The target is an Hpt domain protein from Pirellula sp. SH-Sr6A.

Target sequence: MLMNKKLHSPLAFDPDFTPVLIEFVSNLRLRDAAIREALRSKDLPSLRRIAHQLKGAFGAYGFPALTNLAADVERLIDSGEGLRDIAIASDRLLDAMSLVSAEPETL

Starting minibinder sequence: DFMKLVIKFSNLLDNGGDKEEVEKLADKIIERIKDSDDEDFKNRAKKIMKFVLKMMRNFGFDDTKFKEEFEKIFSQ

In silico complex, binder last:
Amino acid sequence: MLMNKKLHSPLAFDPDFTPVLIEFVSNLRLRDAAIREALRSKDLPSLRRIAHQLKGAFGAYGFPALTNLAADVERLIDSGEGLRDIAIASDRLLDAMSLVSAEPETL
Amino acid sequence: DFMKLVIKFSNLLDNGGDKEEVEKLADKIIERIKDSDDEDFKNRAKKIMKFVLKMMRNFGFDDTKFKEEFEKIFSQ
Repeated sequence: MLMNKKLHSPLAFDPDFTPVLIEFVSNLRLRDAAIREALRSKDLPSLRRIAHQLKGAFGAYGFPALTNLAADVERLIDSGEGLRDIAIASDRLLDAMSLVSAEPETL
Repeated sequence: DFMKLVIKFSNLLDNGGDKEEVEKLADKIIERIKDSDDEDFKNRAKKIMKFVLKMMRNFGFDDTKFKEEFEKIFSQ
């Protein structure tokens, strides 16, 4: 099984990007907490806003799989889907966020 | 420090920052690169400017001015 395999950015191979990547990855803990609170309080507008921001950020920082997961959350909210499906998509995003690393992938 | 400015810029975008503050920080990034005599720094900064452009684009900010300044600095 490849469980617990980290997710890496191509930017991590360039040391000039190390400071921005470390800062971004270290701040994902706050985003995780904000997503969980929005789900708990059923605050779909806040959840949508966070998912939209993460979609932009993951695309820029080079984590395309997470861009897709964040886009799914945003799309389900915009489509008027039920809270259960939104929570499932949000849990997939949170699981992937926990695997994000600022370190380069070992090849 | 240049990378601290870039980190401040990226944090502002990541947290849904104000358009005017984003534009001011982007301008400061441009100024730091344009004001430098250090060609090695400018060559390394090219990839940082591409990152800033990608951030602006991905968050839906108008990147026209920044892209024009990038091309002025690095185009032949």

All structures and outcomes described here are computed predictions rather than measurements, and real binding may differ.

The first design carries Glu31→Asp + Asp37→Lys + Phe59→His, and predicted affinity increases. Of these binder positions, only 59, on helix 3, steadily touches the target. Phenylalanine there lies against target Gln53, Gly56 and Ala57, while the smaller histidine keeps Gly56 and Ala57. Binder Ser10 also loses its hydrogen bond to target Tyr61. The contacts do not explain the gain, but all three substitutions enter the working design.

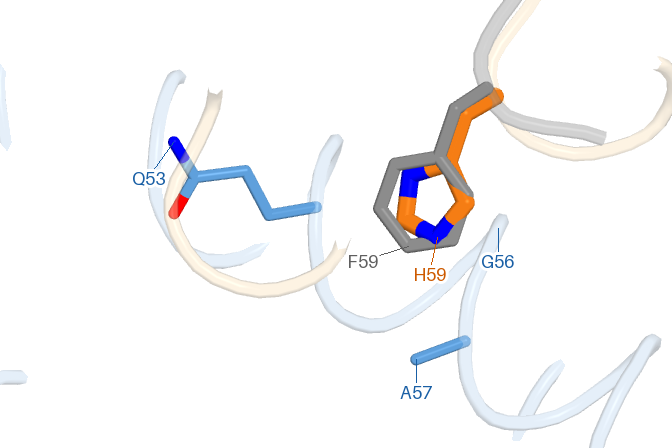
Phe59→His beside target Gln53, Gly56 and Ala57, with the old side chain gray, the new one orange and target residues blue. Only one of the repeated predictions is pictured each time, with dashes for its possible hydrogen bonds; a bond that most other predictions lack is treated as absent in the text.

With Asn43→Arg + Phe51→His, computed binding goes up. Position 43 makes no lasting contact in either form. His51, on helix 3, keeps the phenylalanine's contacts with target Leu11, Phe17, Ala60 and Tyr61 but releases Val20, which binder Met3 now meets. Binder Ser10 regains its hydrogen bond, while Asn11 and Asp14 lose theirs to target Glu23 and Tyr61. A compact ring may let the helices settle better, although its effect is not isolated. Both substitutions are carried forward.

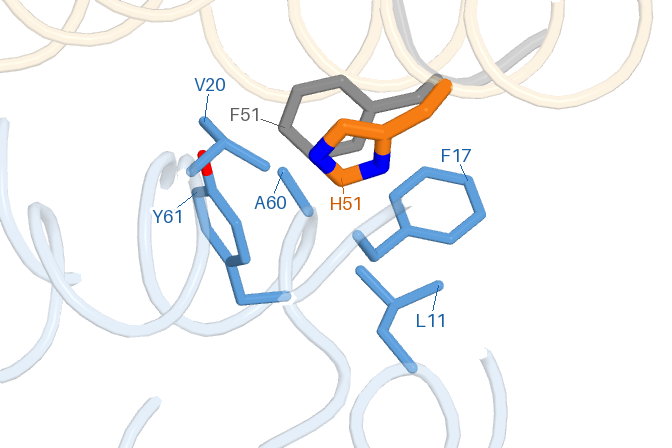
Phe51→His among target Leu11, Phe17, Val20, Ala60 and Tyr61.

Ser10→Ala + Asn58→Val is predicted to weaken binding greatly. Alanine lacks the hydroxyl that bonds to target Tyr61. Binder Asn58 lies across target Gly56, Gly59 and Ala60, whereas valine reaches only Gly56. Glycines leave the backbone exposed, and a short, branched, nonpolar side chain may cover such a surface poorly. Neither substitution is kept.

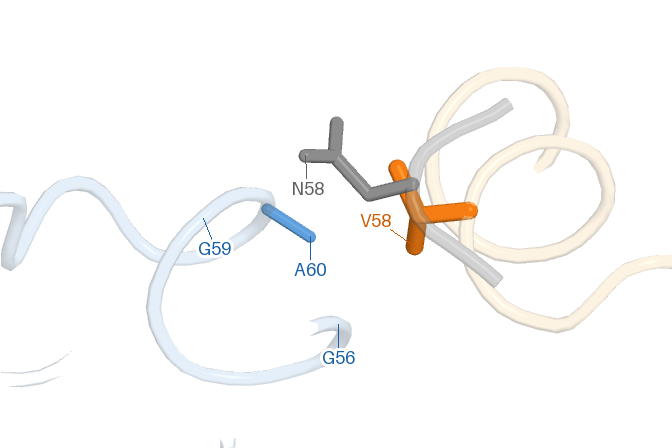
Asn58→Val opposite target Gly56, Gly59 and Ala60.

Predicted affinity decreases sharply with Ile7→Val + Ile48→Leu + His51→Arg. Val7 preserves the contacts with target Pro19, Val20 and Glu23, and Leu48 holds target Phe17 but leaves Asp16. Arg51 loses target Ala60 and Tyr61 while staying beside Leu11 and Phe17. Placing a charge against these hydrophobic residues is a plausible cost, though the other substitutions may contribute.

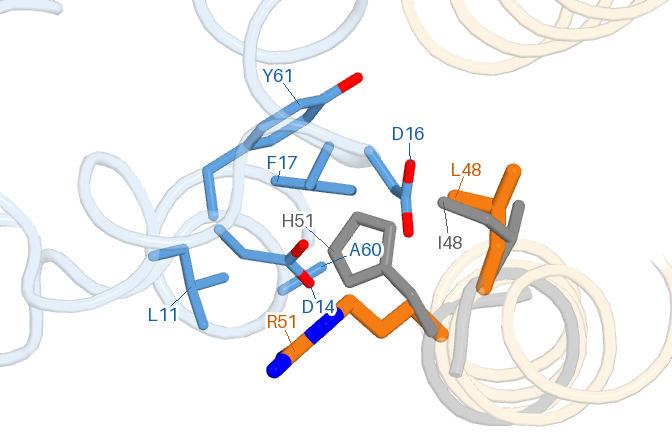
His51→Arg and Ile48→Leu near target Leu11, Asp16, Phe17, Ala60 and Tyr61.

The pair Asn15→Gln + His51→Ile is expected to hurt considerably. Position 15 only grazes the target before and after. Like arginine, Ile51 touches target Leu11 and Phe17 but misses Ala60 and Tyr61, and binder Asn58 slips off target Gly59 and Ala60. This suggests that hydrophobicity alone is insufficient at position 51 and that shape matters.

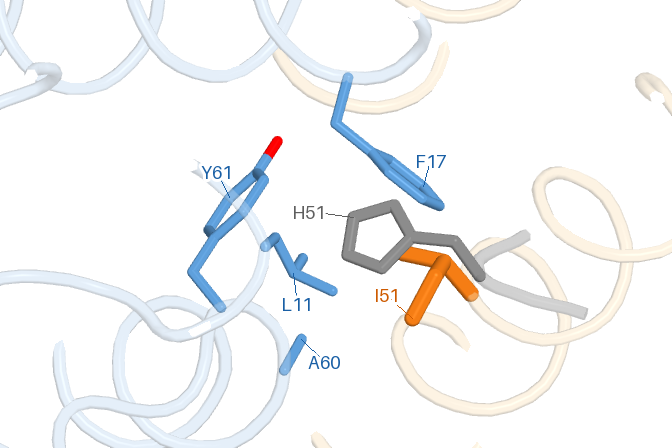
His51→Ile with target Leu11, Phe17, Ala60 and Tyr61.

For Arg44→Lys + Lys47→Glu + Ile48→Lys, computed binding goes down steeply. Binder Lys47 forms salt bridges with target Asp14 and Asp16 and rests on Phe17. Glutamate, which shares the aspartates' charge, makes none of these contacts. Lys48 takes over the salt bridges, but position 44 loses its faint contact and binder Met3, Ile7 and Ser10 each give up an interaction. Supplying the positive charge from a neighboring position is apparently not enough.

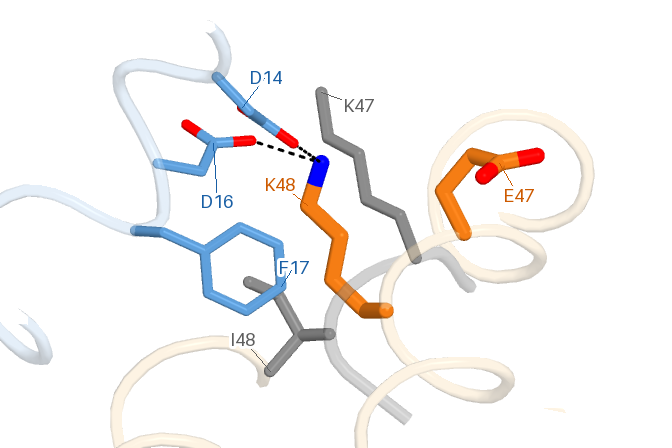
Ile48→Lys and Lys47→Glu facing target Asp14, Asp16 and Phe17.

Ser10→Thr + Arg44→Lys + Asn58→Asp brings a large decrease in predicted affinity. Threonine has a hydroxyl yet does not reproduce serine's bond to target Tyr61. Lys44 settles against target Asp16 as binder Ile48 leaves it. Asp58 gains a hydrogen bond to the backbone of target Ala60 but uncovers Gly56 and Gly59. That bond may not repay the cost of stripping water from a carboxylate.

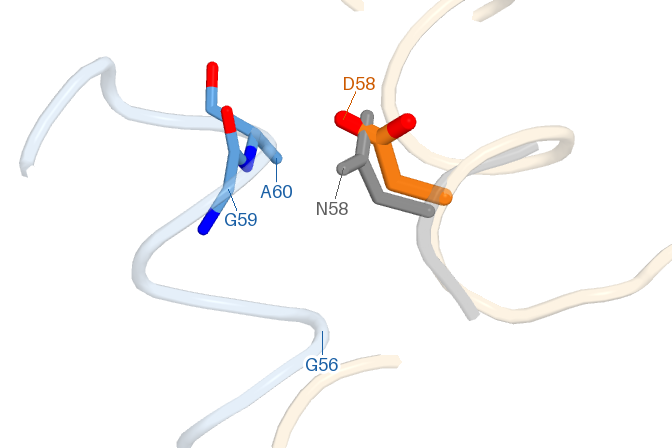
Asn58→Asp alongside target Gly56, Gly59 and Ala60.

A design with Ile7→Phe + Lys54→Arg is predicted to bind far more weakly. In the working design, Ile7 fits against target Pro19, Val20 and Glu23, and Lys54 touches target Ala60. The variant cannot be placed reliably on the target, so its contacts are unknown. Crowding by the larger ring at position 7 is one possible cause.

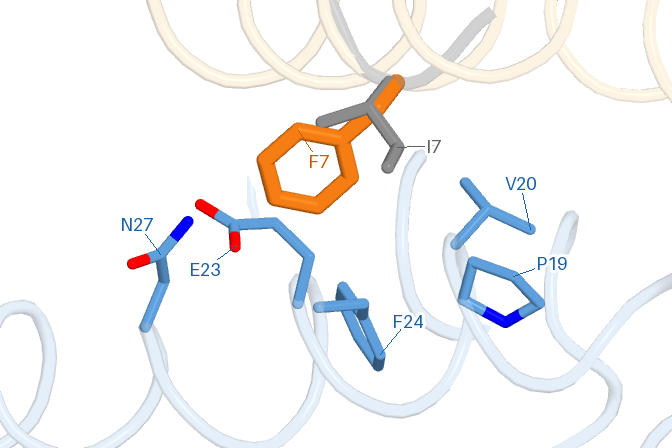
Ile7→Phe, with the variant laid onto the earlier pose, near target Pro19, Val20, Glu23, Phe24 and Asn27.

Combining Lys47→Leu + Lys54→Ile + Met55→Gln sends computed binding far down. No dependable binding arrangement emerges, leaving only the old contacts to reason from. Leucine cannot form salt bridges with target Asp14 and Asp16, isoleucine alters a contact with target Ala60, and glutamine puts a polar amide where methionine covered target Ala60 and Tyr61. Any of these could contribute.

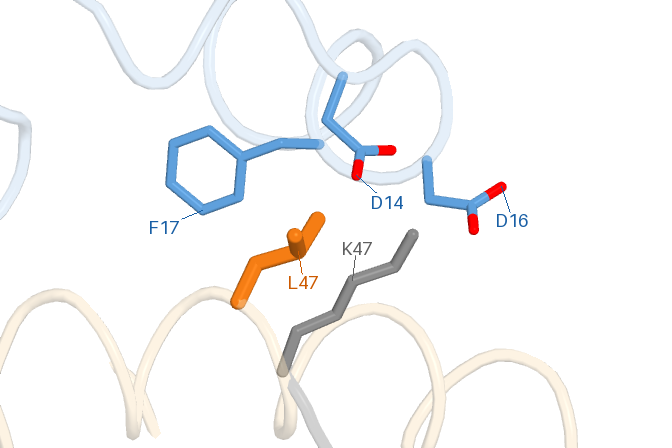
Lys47→Leu with target Asp14, Asp16 and Phe17.

Ile7→Leu + Asp14→Glu + Asn15→Phe leaves predicted affinity about the same. On helix 1, binder Glu14 retains a backbone hydrogen bond with target Arg31, adds a bond to Asn27 and touches Ala57. Phe15 lies against target Asn27 and Arg31. However, Leu7 misses target Pro19, and binder Lys47 packs less closely at target Asp16. Gains and losses may cancel, and the working design is unchanged.

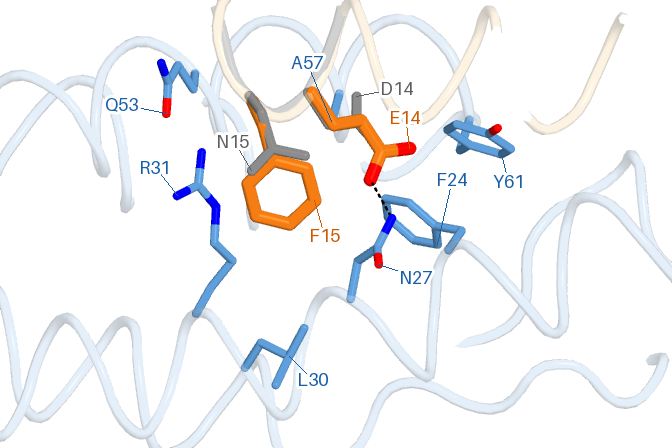
Binder Asp14→Glu and Asn15→Phe near target Asn27, Arg31, Gln53 and Ala57.

The substitutions Met3→Val + Arg44→Asn + Ile48→Phe are expected to hurt severely. Previously, Met3 reached target Val20, Arg44 brushed target Asp16, and Ile48 sat against Asp16 and Phe17. The new complex is too uncertain to interpret. Shorter reach at position 3, lost charge at 44 and added bulk at 48 are all possible explanations.

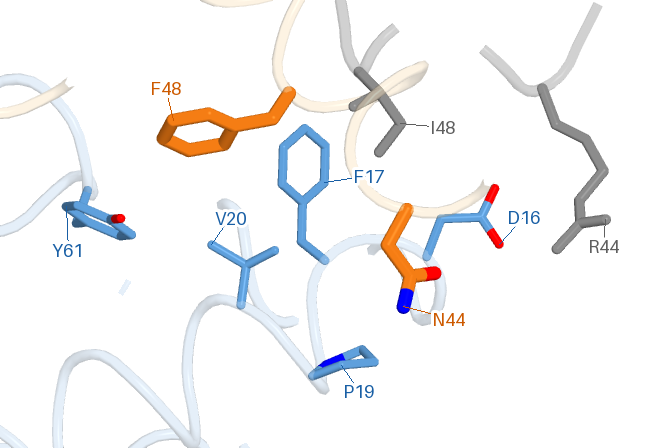
Ile48→Phe and Arg44→Asn with target Asp16, Phe17, Pro19 and Val20.

With Ile7→Thr + Asp14→Tyr, predicted affinity decreases. The tyrosine spreads over target Phe24, Asn27, Arg31 and Leu54 and bonds to the backbone of Asn27. Threonine, smaller and more polar than isoleucine, keeps target Glu23 but loses Pro19 and Val20. That lost hydrophobic packing may outweigh the additions, or the tyrosine may carry a cost of its own.

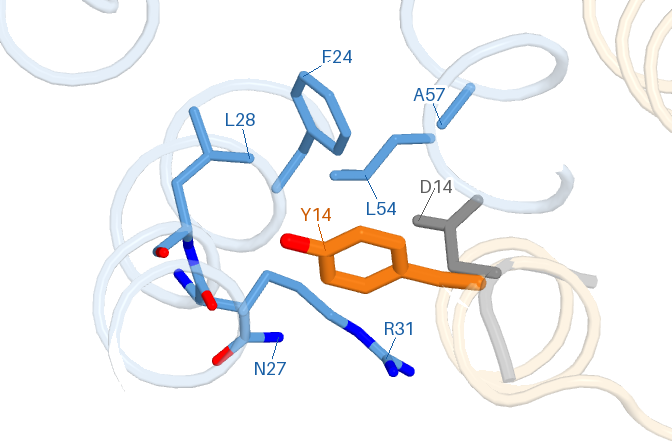
Binder Asp14→Tyr among target Phe24, Asn27, Arg31 and Leu54.

Ile7→Glu + Lys47→Glu + Ile48→Thr is predicted to weaken binding drastically. The binder adopts a different pose, with Glu7 against target Gly56, Ala57 and Ala60, away from the isoleucine's site. Glu47 lies close to the like charge of target Asp14, and Thr48 scarcely reaches target Phe17. Repulsion from the target's acidic residues and reduced hydrophobic contact probably both disfavor the earlier arrangement.

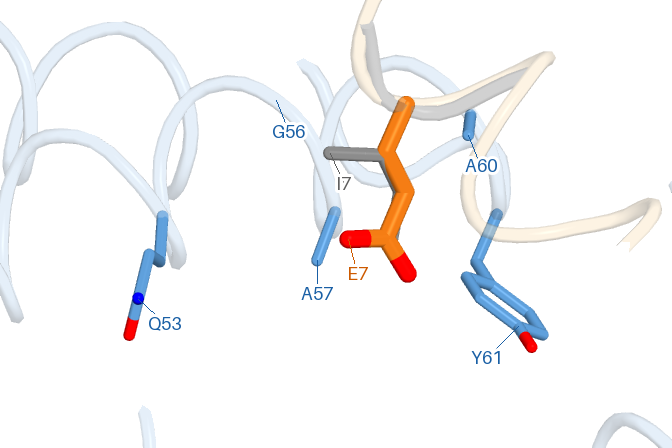
Ile7→Glu near target Gly56, Ala57 and Ala60, with the old binder laid onto the new pose.

Computed binding goes up with Asp1→Asn + Asp14→Glu. Position 1 has no stable target contact either way. The longer Glu14 exchanges a backbone hydrogen bond with target Arg31 for packing against Phe24, and binder His59 gains a hydrogen bond to the backbone of target Ala57. The extra methylene may improve the fit, but Glu14 is not tested alone and brought no net gain alongside Leu7 and Phe15. Both substitutions join the working design.

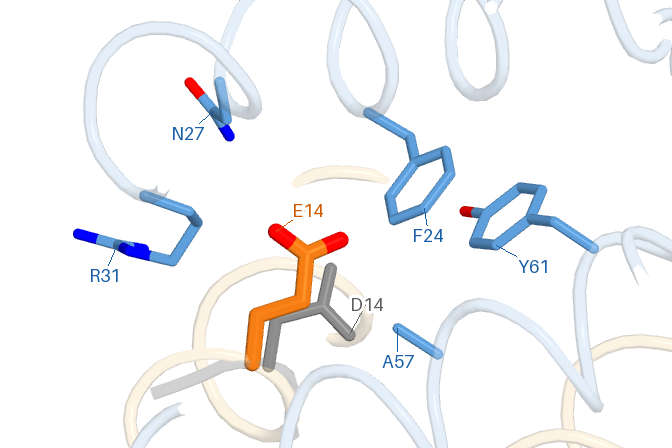
Binder Asp14→Glu beside target Phe24, Asn27 and Arg31.

Ile30→Leu + Asn58→His makes little difference to computed binding. Position 30, on helix 2, does not engage the target. His58 covers target Gly56, Gly59 and Ala60 just as asparagine does, and as valine and aspartate did not. A flat, polar, largely uncharged group seems to suit this surface. The working design keeps Ile30 and Asn58.

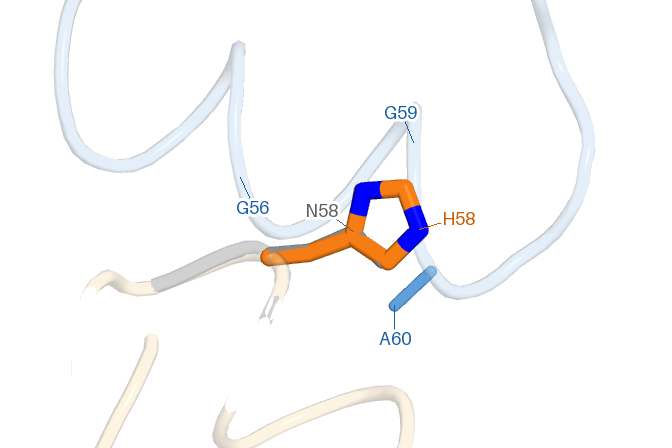
Asn58→His over target Gly56, Gly59 and Ala60.

Predicted affinity decreases for His51→Phe + Met55→Leu + Asn58→His. Phe51 gains target Leu11 and Val20 but loses Ala60, while Leu55 no longer reaches target Tyr61. The bond from binder His59 to target Ala57 also disappears. Since His58 keeps its contacts and was tolerated in the previous design, positions 51 and 55 are the likelier sources of the decline.

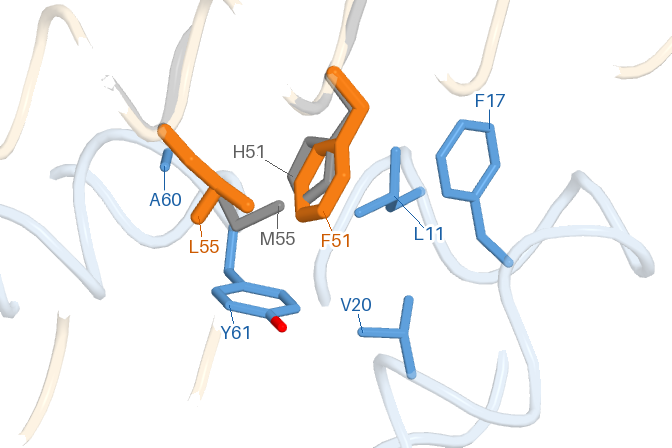
His51→Phe and Met55→Leu among target Leu11, Phe17, Val20, Ala60 and Tyr61.

Introducing Ile48→Leu + His51→Trp is expected to hurt a great deal. Leu48 again loses target Asp16. Tryptophan contacts target Phe17, Val20 and Tyr61 and bonds to the backbone of Ala60, but binder Met3 leaves target Val20 and binder Asn58 leaves target Gly59 and Ala60. The bulky indole may be making its contacts at the expense of others.

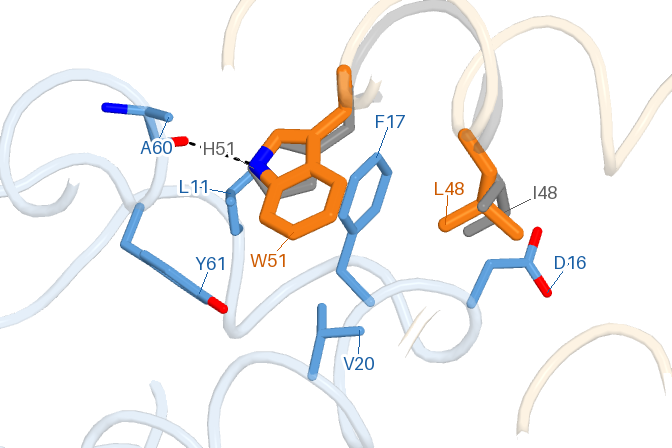
His51→Trp and Ile48→Leu near target Asp16, Phe17, Val20, Ala60 and Tyr61.

With Ser10→Ala + Leu13→Val + Asn58→His, predicted affinity holds roughly steady. His58 preserves the asparagine's contacts, Val13 loses a marginal touch on target Gln53, and binder Met55 comes away from target Ala60 and Tyr61. Ala10 cannot bond to Tyr61, but binder Glu14 shifts from target Phe24 to do so, perhaps compensating. The serine thus appears dispensable in this setting. These substitutions are not adopted.

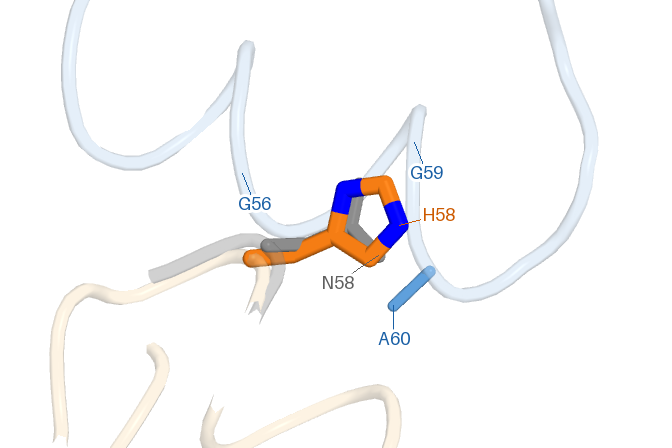
Asn58→His next to target Gly56, Gly59 and Ala60.

The best design overall carries Asp1→Asn + Asp14→Glu + Glu31→Asp + Asp37→Lys + Asn43→Arg + Phe51→His + Phe59→His. It is predicted to bind far better than the starting design, with a confidently modelled interface.

Final sequence: NFMKLVIKFSNLLENGGDKEEVEKLADKIIDRIKDSKDEDFKRRAKKIMKHVLKMMRNHGFDDTKFKEEFEKIFSQ

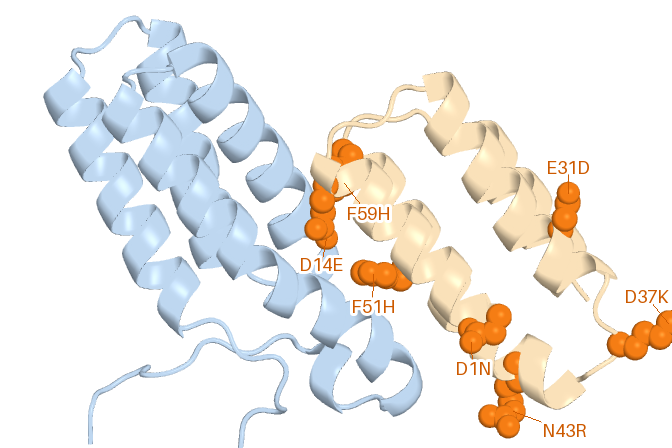
The whole final complex, with the target pale blue, the binder pale orange and side chains that differ from the start as orange spheres.

The predictions favor a binder that meets this target with helices 1 and 3. On helix 3, they favor a positive charge at position 47 for target Asp14 and Asp16, with isoleucine at 48 against Asp16 and Phe17. Position 51 does best with a compact histidine ring spanning target Phe17, Ala60 and Tyr61, with methionine nearby at 55. The exposed backbone from target Gly56 to Ala60 suits flat polar groups: asparagine or histidine at 58 and histidine at 59.

On helix 1, the favored side chains are nonaromatic and hydrophobic at positions 3 and 7, around target Val20, with glutamate at 14 near target Phe24. Either Ser10 or Glu14 can provide a hydrogen bond to target Tyr61.

The predictions argue against removing or reversing the charge at 47, placing polar or aromatic residues at 7, replacing isoleucine at 48, using arginine, isoleucine or tryptophan at 51, and using valine or aspartate at 58. Because substitutions came in groups, each preference is an inference. Together they favor side chains that fit their own sites while leaving the rest of the interface in contact.